# Mutating a nanobody against a Thalassotalea nuclear transport factor 2 family protein

The target was a nuclear transport factor 2 family protein from Thalassotalea: MNNYKQYIYALLMLLTSYSLYANDELNNVLDSYHQAAAAADFKQYFALLADEGVFLGTDASERWSKKEFAQYVKPYFNQGKGWKYVSTERNFSPIAGTNLVFFDELLHNDHYGQCRGSGVLRLKNNQWQILQYNLSVMVPNEVSSEVVSVIRNVEKAN

The starting nanobody, numbered sequentially rather than by an antibody scheme: QVQLQESGGGLVQAGGSLRLSCTVSGRTLSMLIVGWFRQAAGKGREFVAAMSGKSGRAYHTDSVKGRFTISKDSAKNTMYLQMNSLKPEDTAVYYCAHVLSMLGARDPEEYYNWGQGTQVTVSS

Predicted starting complex, target first:
């Protein structure tokens, strides 16, 4: 067996192992994010957001900086009430040559139904943090015209 | 601690008007979504209307559309429910509370810091 083939196999094993460890760490960040929300763990939840992080809520008016979002949710977390999202599908897309990974996930919430979470993770000082998290309620295509009609009626009344 | 207090209830003839107030302390109104519910005798709490203090966008349940209007006065840290063309079936205790998201605005179990309520009685 050629010596360079052994080096190629070793390199491939190192590359695949590194990729598996990176995905595990990225999964742990997002899992901890949702677990902290469900536990109303204010300190842990906001430690996973970068200082310049942005949360985009389901309403068009809801663009929150980390500071604004922390202020907004504090009375709910202080009462021991958070929210529970369960990820049912998750994808990571590393941006080559950078410390950035964008992600998307499907979520279930008992109250709101199927949602999508998406955003950007950044590695800094050996710590992955969320730069952006975007939360959207999913609208099946089969009912989209009815949903748009309801939205238009609300907009006319406002 | 966030506190909400209802006022403005009373006895009114059918076809009359009342304005309910929900005064908020412990937090600026722009950081809340406030909802109004009502509870008739022997019934559960029924959603009436909600408004985001940040956006001013409102949603009213179908049975009160055109008659009831939720509004806000940020300087007074107060949400209002203007009730016009009142009917005997509007008789109830009216409550205000706040919710994290408009997505949960119709569900009373999603609401926090309920006030004590204010009685509205509409006579025929």
């Amino acid at each position: 067996m050629n010596n360079y083939k052994q080096y190629i196999y070793a390199l491939l094993m190192l590359l695949t192992s590194y990729s598996l460890y990176a995905n595990d760490e990225l999964n742990n960040v997002l899992d901890s994010y949702h677990q902290a929300a469900a536990a109303a763990d204010f300190k842990q939840y906001f430690a996973l957001l970068a200082d310049e992080g942005v949360f985009l809520g389901t309403d068009a008016s809801e663009r929150w900086s980390k500071k604004e979002f922390a202020q907004y949710v504090k009375p709910y977390f202080n009462q021991g009430k958070g929210w529970k999202y369960v990820s049912t599908e998750r994808n990571f897309s590393p941006i080559a040559g950078t410390n950035l990974v964008f992600f998307d996930e499907l979520l279930h919430n008992d109250h709101y139904g199927q949602c999508r979470g998406s955003g950007v993770l950044r590695l800094k000082n050996n710590q992955w943090q969320i730069l952006q998290y975007n939360l959207s309620v999913m609208v099946p295509n089969e009912v989209s015209s009815e949903v748009v009609s309801v939205i238009r009626n609300v907009e006319k009344a406002n | 601690q966030v506190q909400l207090q209802e006022s403005g209830g009373g006895l009114v003839q059918a076809g009359g008007s009342l304005r309910l107030s929900c005064t908020v302390s412990g937090r600026t109104l722009s950081m809340l979504i406030v909802g109004w519910f009502r509870q008739a005798a022997g019934k559960g709490r029924e959603f009436v209307a909600a408004m985001s203090g940040k956006s001013g966008r409102a949603y009213h349940t179908d049975s009160v559309k055109g008659r009831f209007t939720i509004s806000k006065d940020s300087a007074k840290n107060t949400m209002y429910l203007q009730m016009n063309s009142l009917k005997p079936e509007d008789t109830a205790v009216y409550y205000c509370a706040h919710v994290l998201s408009m997505l949960g605005a119709r569900d009373p179990e999603e609401y926090y810091n309920w006030g004590q309520g204010t009685q509205v009685t509409v006579s025929s």

Every structure and binding effect here was computed, and none was measured.

## Arg for Lys54, Phe for Leu100, Asp for Tyr112

The binder received arginine in place of Lys54, phenylalanine in place of Leu100 and aspartate in place of Tyr112. Lys54 in CDR2 had touched target Trp64. In CDR3, Leu100 had rested against target Tyr72, Tyr76 and Trp83, and binder Tyr112 against target Tyr76 and Lys81.

Given these mutations, the model expected far weaker binding than for the starting design, which remained the baseline. No reliable complex emerged, so the cause was unclear.

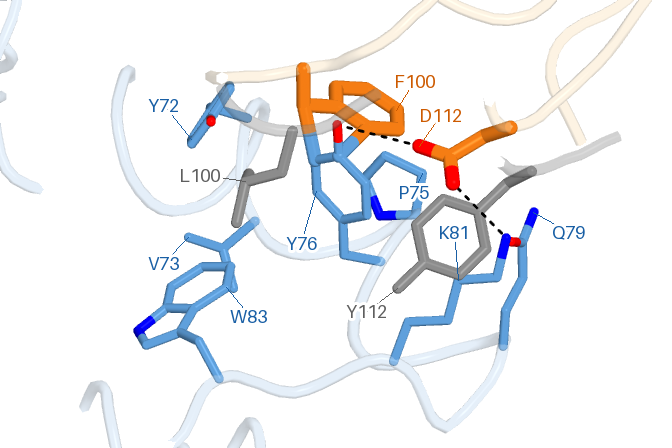
Phenylalanine in place of Leu100 and aspartate in place of binder Tyr112 near target Tyr72, Tyr76 and Lys81, with old side chains gray, new ones orange and target residues blue. Dashes in these pictures mark polar contacts in a single prediction; only those that persist from model to model count as bonds in the text.

## Pro for Arg27, Ser for Tyr112

This variant had proline in place of Arg27 and serine in place of binder Tyr112. From CDR1, Arg27 had hydrogen-bonded to the backbone of target Gln71 and Tyr72, while the tyrosine had met target Tyr76 and Lys81.

The prediction classed it as strongly affinity-lowering, and it could not be placed with confidence. Proline cannot donate arginine's hydrogen bonds and serine lacks tyrosine's broad ring, so either may have hurt.

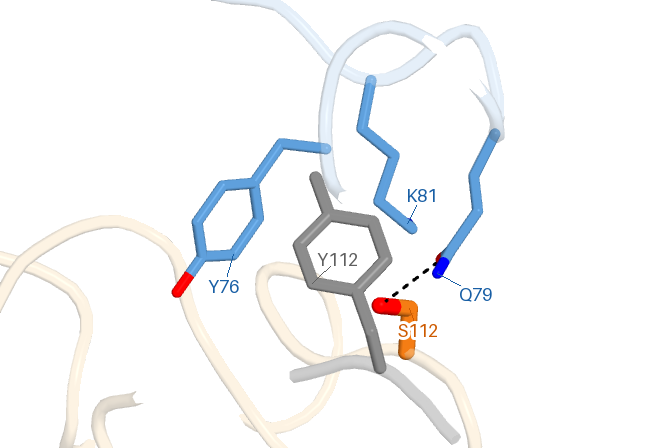
Serine in place of binder Tyr112, beside target Tyr76, Gln79 and Lys81.

## Val for Asp107

One change was made in CDR3: valine in place of Asp107, which had no consistent target contact. The predicted outcome was a large improvement in binding, and this became the baseline.

Val107 settled against target His111. The backbones of binder Glu109 and Tyr111 gained hydrogen bonds to target Lys81, and binder Glu110 gained one to target Tyr112, although binder Met31 and Lys54 left target Trp64. Swapping a charge for a small hydrophobic group probably let this stretch of loop lie closer to the target.

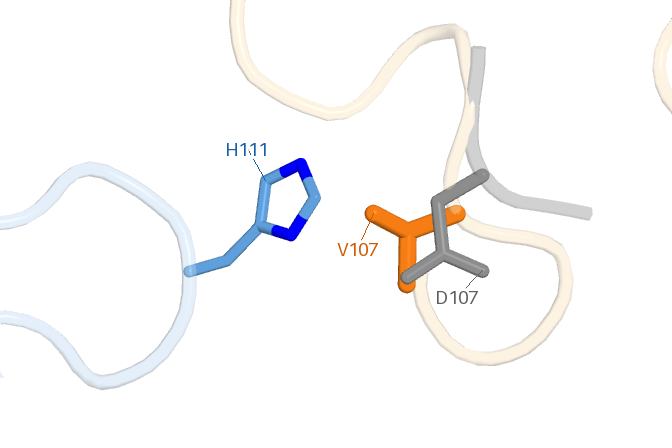
Valine in place of Asp107, beside target His111.

## Tyr for Leu100

Next came tyrosine in place of Leu100, which in the new baseline nestled among target Tyr72, Val73, Tyr76 and Trp83. With this mutation made, the baseline was predicted to be much the better binder.

The model found no convincing arrangement. A long, rigid ring with a polar tip may have fitted poorly into this largely aromatic pocket.

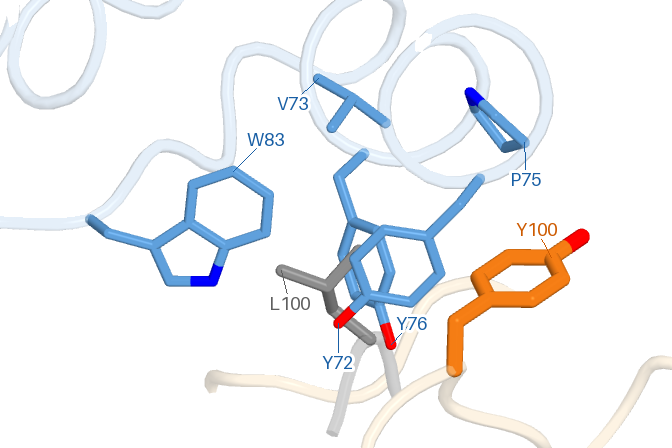
Tyrosine in place of Leu100, among target Tyr72, Val73, Tyr76 and Trp83.

## Thr for Ala58, Met for Leu103, Tyr for Glu110

The mutations were threonine in place of Ala58, methionine in place of Leu103 and tyrosine in place of Glu110. The backbone of Ala58 in CDR2 had bonded to target Asn158. In CDR3, Leu103 had touched target Thr58, Tyr112 and Val137, and Glu110 had hydrogen-bonded to that same tyrosine.

The variant's predicted binding fell far short of the baseline's, with no dependable structure. Losing the glutamate's hydrogen bond was one possible cause.

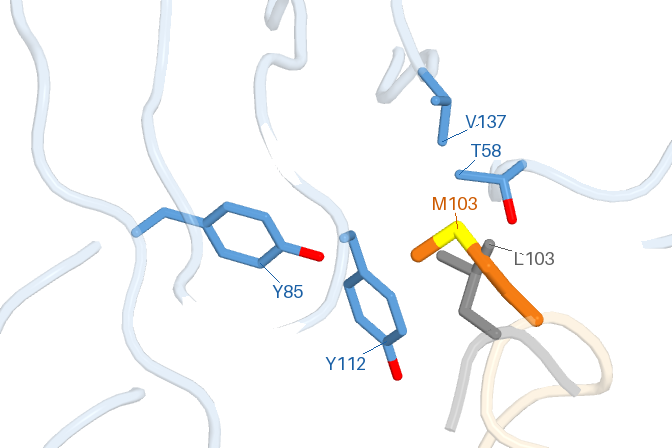
Methionine in place of Leu103, near target Thr58, Tyr112 and Val137.

## Gln for Arg57, Ile for Val107, Phe for Tyr112

Here the binder took glutamine in place of Arg57, isoleucine in place of Val107 and phenylalanine in place of Tyr112. Arg57 in CDR2 had formed a salt bridge with target Glu155, and Val107 had touched target His111. The tyrosine had lain against target Tyr76, Gln79 and Lys81, hydrogen-bonding to the lysine's backbone.

Given this set, the model expected greatly diminished binding. Ile107 still reached His111, but the salt bridge vanished, and Phe112 lost both Tyr76 and the hydrogen bond. The bonds from binder residues 109 to 111 went too, suggesting that even conservative swaps could unseat the loop.

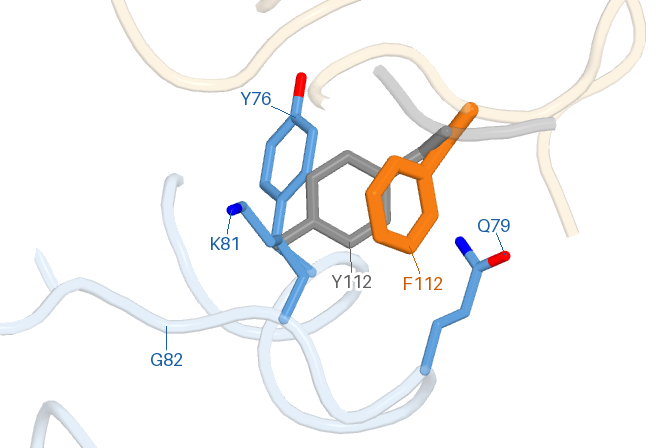
Phenylalanine in place of binder Tyr112, near target Tyr76, Gln79 and Lys81.

## Met for Gly104, Lys for Glu109, Trp for Tyr112

CDR3 received methionine in place of Gly104, lysine in place of Glu109 and tryptophan in place of Tyr112. The glycine had grazed the target's own Tyr112, and the other two had hydrogen-bonded to target Lys81.

The model labelled this variant sharply affinity-lowering and left its position uncertain. Added bulk, or a positive charge near Lys81, could have been responsible.

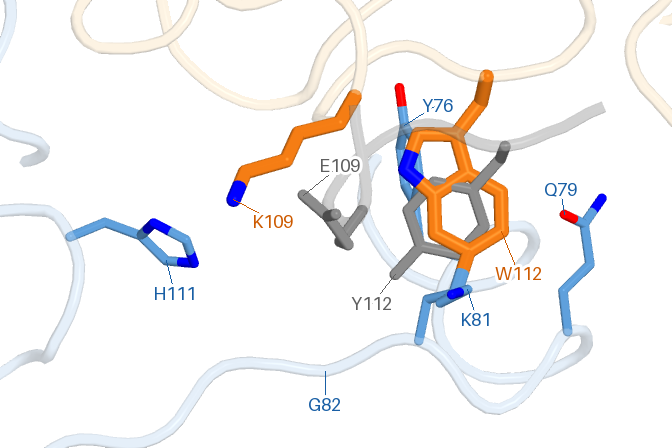
Tryptophan in place of binder Tyr112 and lysine in place of Glu109, near target Tyr76, Lys81 and His111.

## Phe for Met31, Met for Leu103, Trp for Tyr112

The binder was given phenylalanine in place of Met31, methionine in place of Leu103 and tryptophan in place of Tyr112. Met31 in CDR1 had touched target Tyr72, the leucine the patch around target Val137, and the tyrosine target Tyr76, Gln79 and Lys81.

The computed outcome was a steep decline in binding. No trustworthy complex was available to explain it, though both new rings demanded extra room.

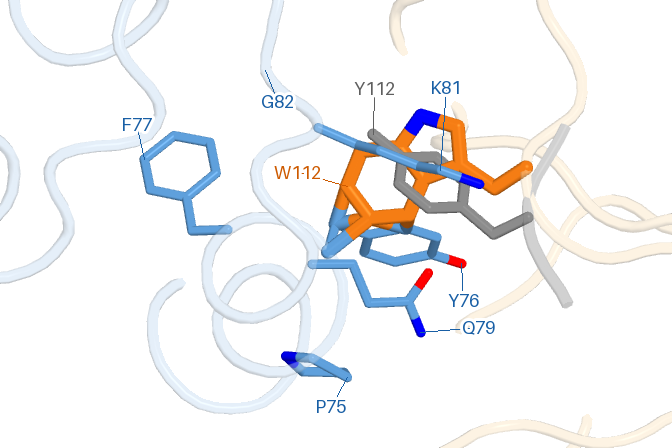
Tryptophan in place of binder Tyr112, near target Tyr76, Gln79 and Lys81.

## Val for Leu29, Ile for Leu100

This variant paired valine in place of Leu29, a CDR1 residue without lasting target contact, with isoleucine in place of Leu100, in the pocket of target Tyr72, Val73, Tyr76 and Trp83. With both made, the baseline was outperformed in predicted binding, and the pair was carried forward.

Ile100 kept the backbone hydrogen bond to Tyr72 and the aromatic neighbours, while binder Met31 lost Tyr72. These contacts did not explain the gain, which could have come from either mutation.

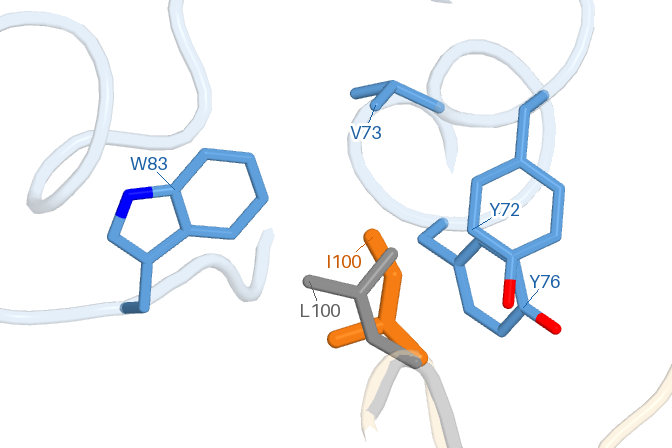
Isoleucine in place of Leu100, among target Tyr72, Val73, Tyr76 and Trp83.

## Leu for Lys54, Asp for Gly56, Phe for Met102

CDR2 took leucine in place of Lys54 and aspartate in place of Gly56, and CDR3 took phenylalanine in place of Met102. The lysine had only brushed target Ser61 and the glycine target Asn158, while the methionine had no regular partner.

The variant's modelled binding surpassed the baseline's, so it became the new baseline. Leu54 lay against target Trp64 and Tyr72, whereas Asp56 and Phe102 made no persistent contact. A hydrophobic side chain covering aromatic rings was the likeliest explanation, although leucine was not tested alone.

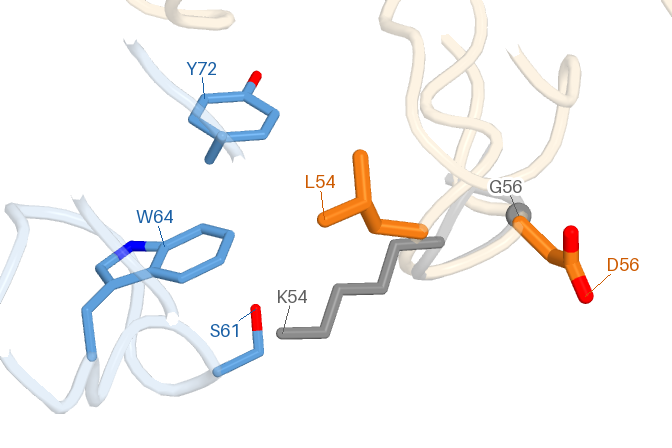
Leucine in place of Lys54 and aspartate in place of Gly56, with target Ser61, Trp64 and Tyr72.

## Val for Arg57, Glu for His98, Ile for Tyr112

The binder now received valine in place of Arg57, glutamate in place of His98 and isoleucine in place of Tyr112. Arg57 had leaned on target Asn158, His98 in CDR3 had hydrogen-bonded to target Tyr76, and the tyrosine to the backbone of target Lys81.

Given these mutations, much poorer binding was expected. Glu98 kept its bond, but Ile112 offered only packing and Val57 scarcely reached the target. Binder Arg27 also lost its bonds to target Gln71 and Tyr72, hinting at a wider shift.

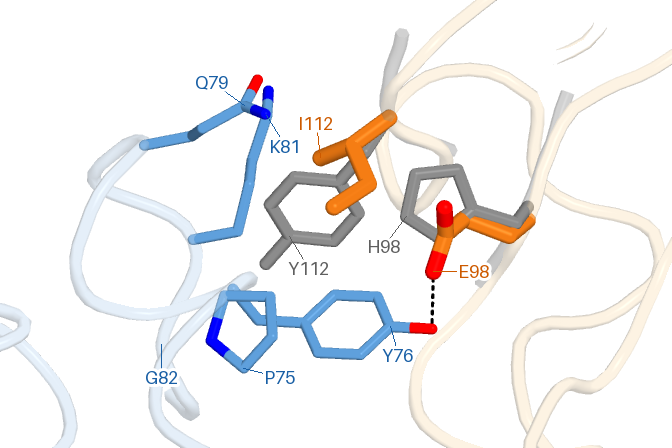
Isoleucine in place of binder Tyr112 and glutamate in place of His98, near target Tyr76, Gln79 and Lys81.

## Gln for Arg57, Lys for Tyr112, Phe for Asn113

This variant carried glutamine in place of Arg57, lysine in place of binder Tyr112 and phenylalanine in place of Asn113. The arginine had touched target Asn158, while the two CDR3 residues had hydrogen-bonded to target Lys81 and Gln79, respectively.

It was predicted to be severely affinity-lowering, with no clear binding geometry. Both hydrogen bonds were plausibly lost, and the new lysine may have repelled Lys81.

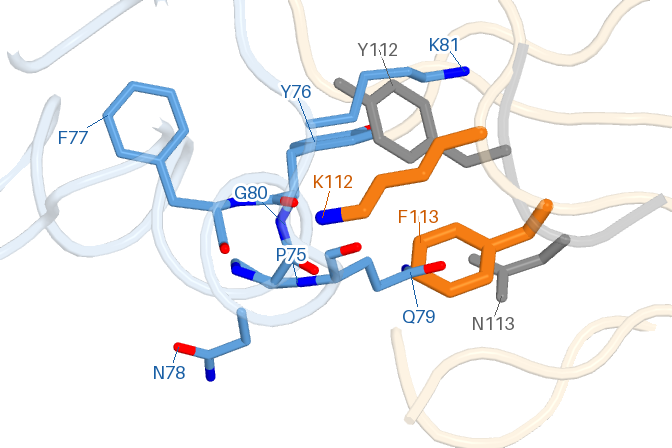
Lysine in place of binder Tyr112 and phenylalanine in place of Asn113, overlaid on the baseline's pose near target Tyr76, Gln79 and Lys81.

## Leu for Gly104

A single change was made: leucine in place of Gly104, which had lightly touched target Tyr112. The result was a large drop in computed binding.

Leu104 gained contact with target His111 and Tyr112, but binder Glu110 lost its hold on that tyrosine, and binder Ile100 its packing against target Tyr72. The added side chain apparently displaced better interactions, or the loop needed glycine's flexibility.

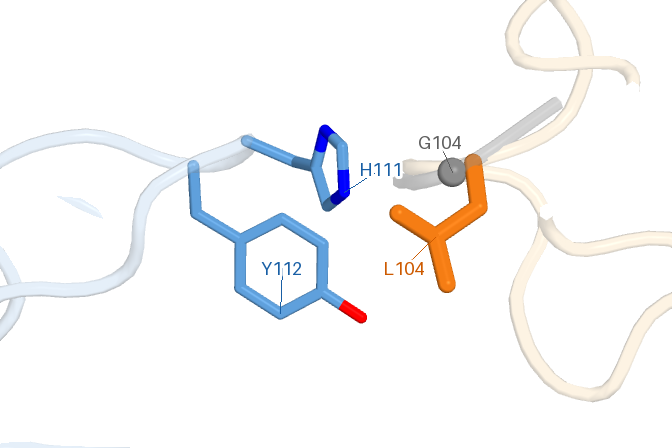
Leucine in place of Gly104, beside target His111 and Tyr112.

## Ala for Leu32, Gln for Val107

The mutations were alanine in place of Leu32, a CDR1 residue that had skimmed target Tyr76, and glutamine in place of Val107, the partner of target His111. With these made, the baseline stayed far ahead as a predicted binder.

The complex could not be modelled reliably. A polar residue at 107 may have undone valine's benefit, though shrinking Leu32 could also have mattered.

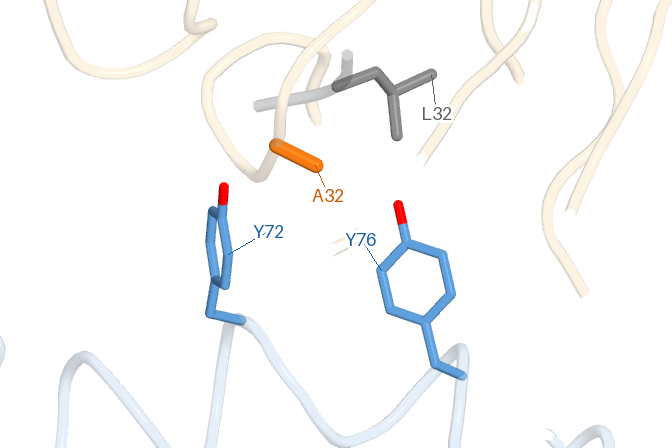
Alanine in place of Leu32, near target Tyr72 and Tyr76.

## Thr for Ala58, Leu for Ile100, Met for Leu103

This variant combined threonine in place of Ala58, leucine in place of Ile100 and methionine in place of Leu103. On the target, the old residues had met Asn158, the aromatic pocket and the Val137 patch, respectively.

Its predicted binding lagged far behind the baseline's. Most contacts survived and Thr58 added a hydrogen bond to Asn158, although Leu100 missed target Val73 and binder Glu110 lost packing against target Tyr112. Such small differences did not readily explain so large a drop.

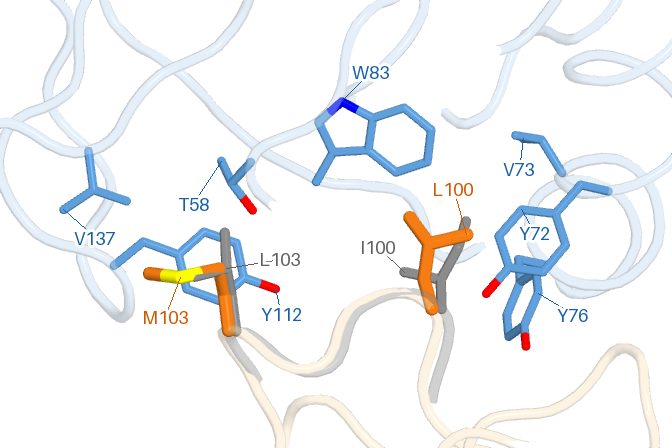
Leucine in place of Ile100 and methionine in place of Leu103, with target Tyr72, Trp83, Tyr112 and Val137.

## Asn for Val107, Phe for Glu110

CDR3 received asparagine in place of Val107 and phenylalanine in place of Glu110. Both old residues had touched target His111, and the glutamate had also hydrogen-bonded to target Tyr112.

Given this pair, the model expected far weaker binding and settled on no credible complex. Removing a hydrophobic contact and a hydrogen bond together probably loosened the loop.

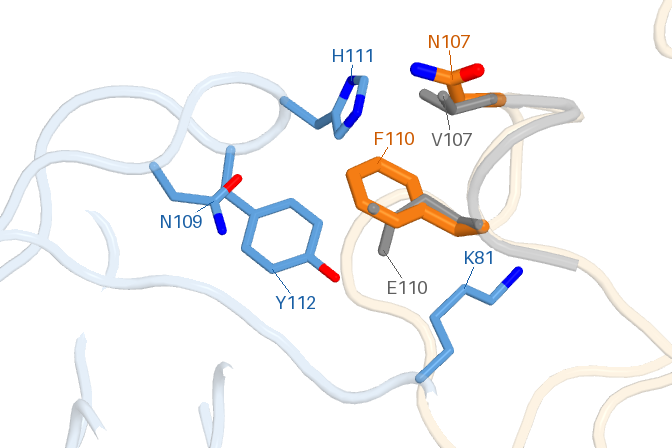
Asparagine in place of Val107 and phenylalanine in place of Glu110, overlaid on the baseline's pose near target His111 and Tyr112.

## Arg for Leu54, Gly for Asn113

Next were arginine in place of Leu54, which had covered target Trp64 and Tyr72, and glycine in place of Asn113, which had hydrogen-bonded to target Gln79.

The prediction marked the variant as affinity-lowering. Arg54 kept Trp64 but lost Tyr72, and Gly113 hardly reached Gln79. Either loss could have accounted for the decline.

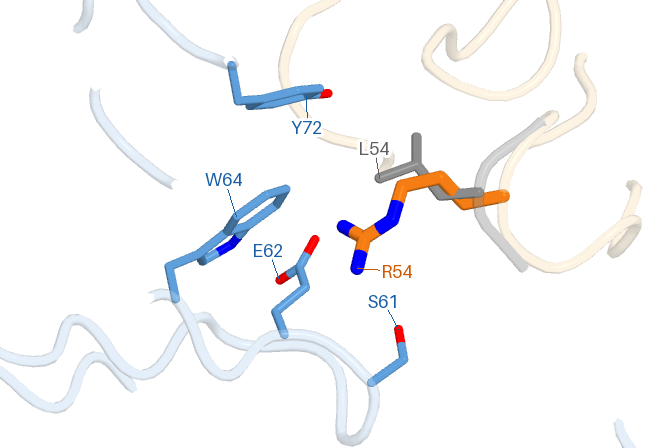
Arginine in place of Leu54, near target Trp64 and Tyr72.

## Met for Ile100, Gln for Leu103, Tyr for Val107

CDR3 was given methionine in place of Ile100, glutamine in place of Leu103 and tyrosine in place of Val107. The old residues had engaged the target's aromatic pocket, Val137 patch and His111, respectively. The predicted outcome was a decline in binding.

Met100 reached target Phe77 and Gly82 but stopped packing against Tyr72. Gln103 hydrogen-bonded to target Thr58 while losing Val137, and Tyr107 bonded to the His111 backbone. Binder Glu109 gained His111 as binder Glu110 let go of target Tyr112. The new polar contacts seemingly did not repay what was lost.

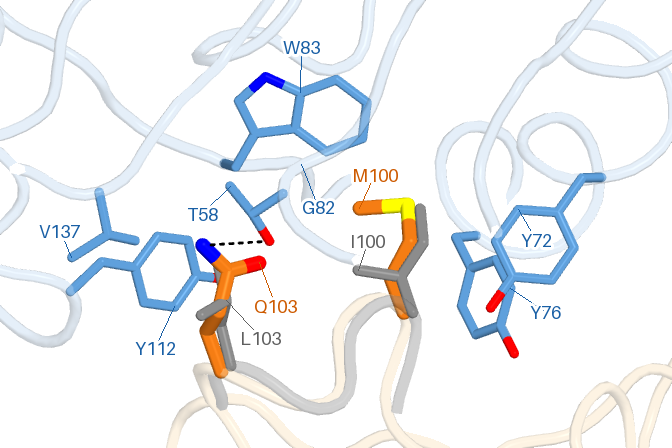
Methionine in place of Ile100 and glutamine in place of Leu103, with target Thr58, Tyr76, Trp83 and Val137.

## The resulting design and what the target wants

The best design carried Val29, Leu54, Asp56, Ile100, Phe102 and Val107, and was predicted to bind far better than the start, with a confidently modelled interface: QVQLQESGGGLVQAGGSLRLSCTVSGRTVSMLIVGWFRQAAGKGREFVAAMSGLSDRAYHTDSVKGRFTISKDSAKNTMYLQMNSLKPEDTAVYYCAHVISFLGARVPEEYYNWGQGTQVTVSS

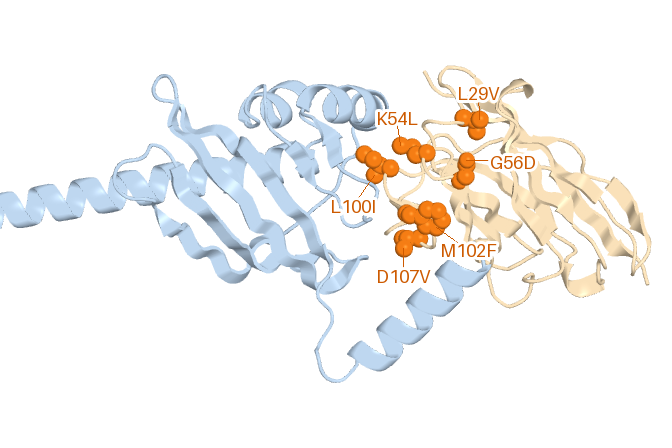
The whole final complex, with the target pale blue, the binder pale orange and side chains that differ from the start as orange spheres.

The predictions favored modest aliphatic side chains against the target's rings: binder Ile100 among Tyr72, Tyr76 and Trp83, Leu54 on Trp64 and Tyr72, Leu103 by target Tyr112 and Val137, and Val107 on His111. Only valine's benefit was isolated by a single mutation.

Around these, they favored keeping the binder's hydrogen bonds: Arg27 to the backbone of target Gln71 and Tyr72, His98 to target Tyr76, Glu110 to target Tyr112, and Asn113 to target Gln79. Target Lys81 was held by the CDR3 backbone and by binder Tyr112. Every variant replacing that tyrosine had much weaker predicted binding, though each also carried other mutations.

The clearest things to avoid were tyrosine at binder position 100 and bulk at 104. Methionine at 103 and small polar residues at 107 were also suspect. Added contacts did not ensure better predicted binding, particularly when they came at the expense of existing CDR3 interactions.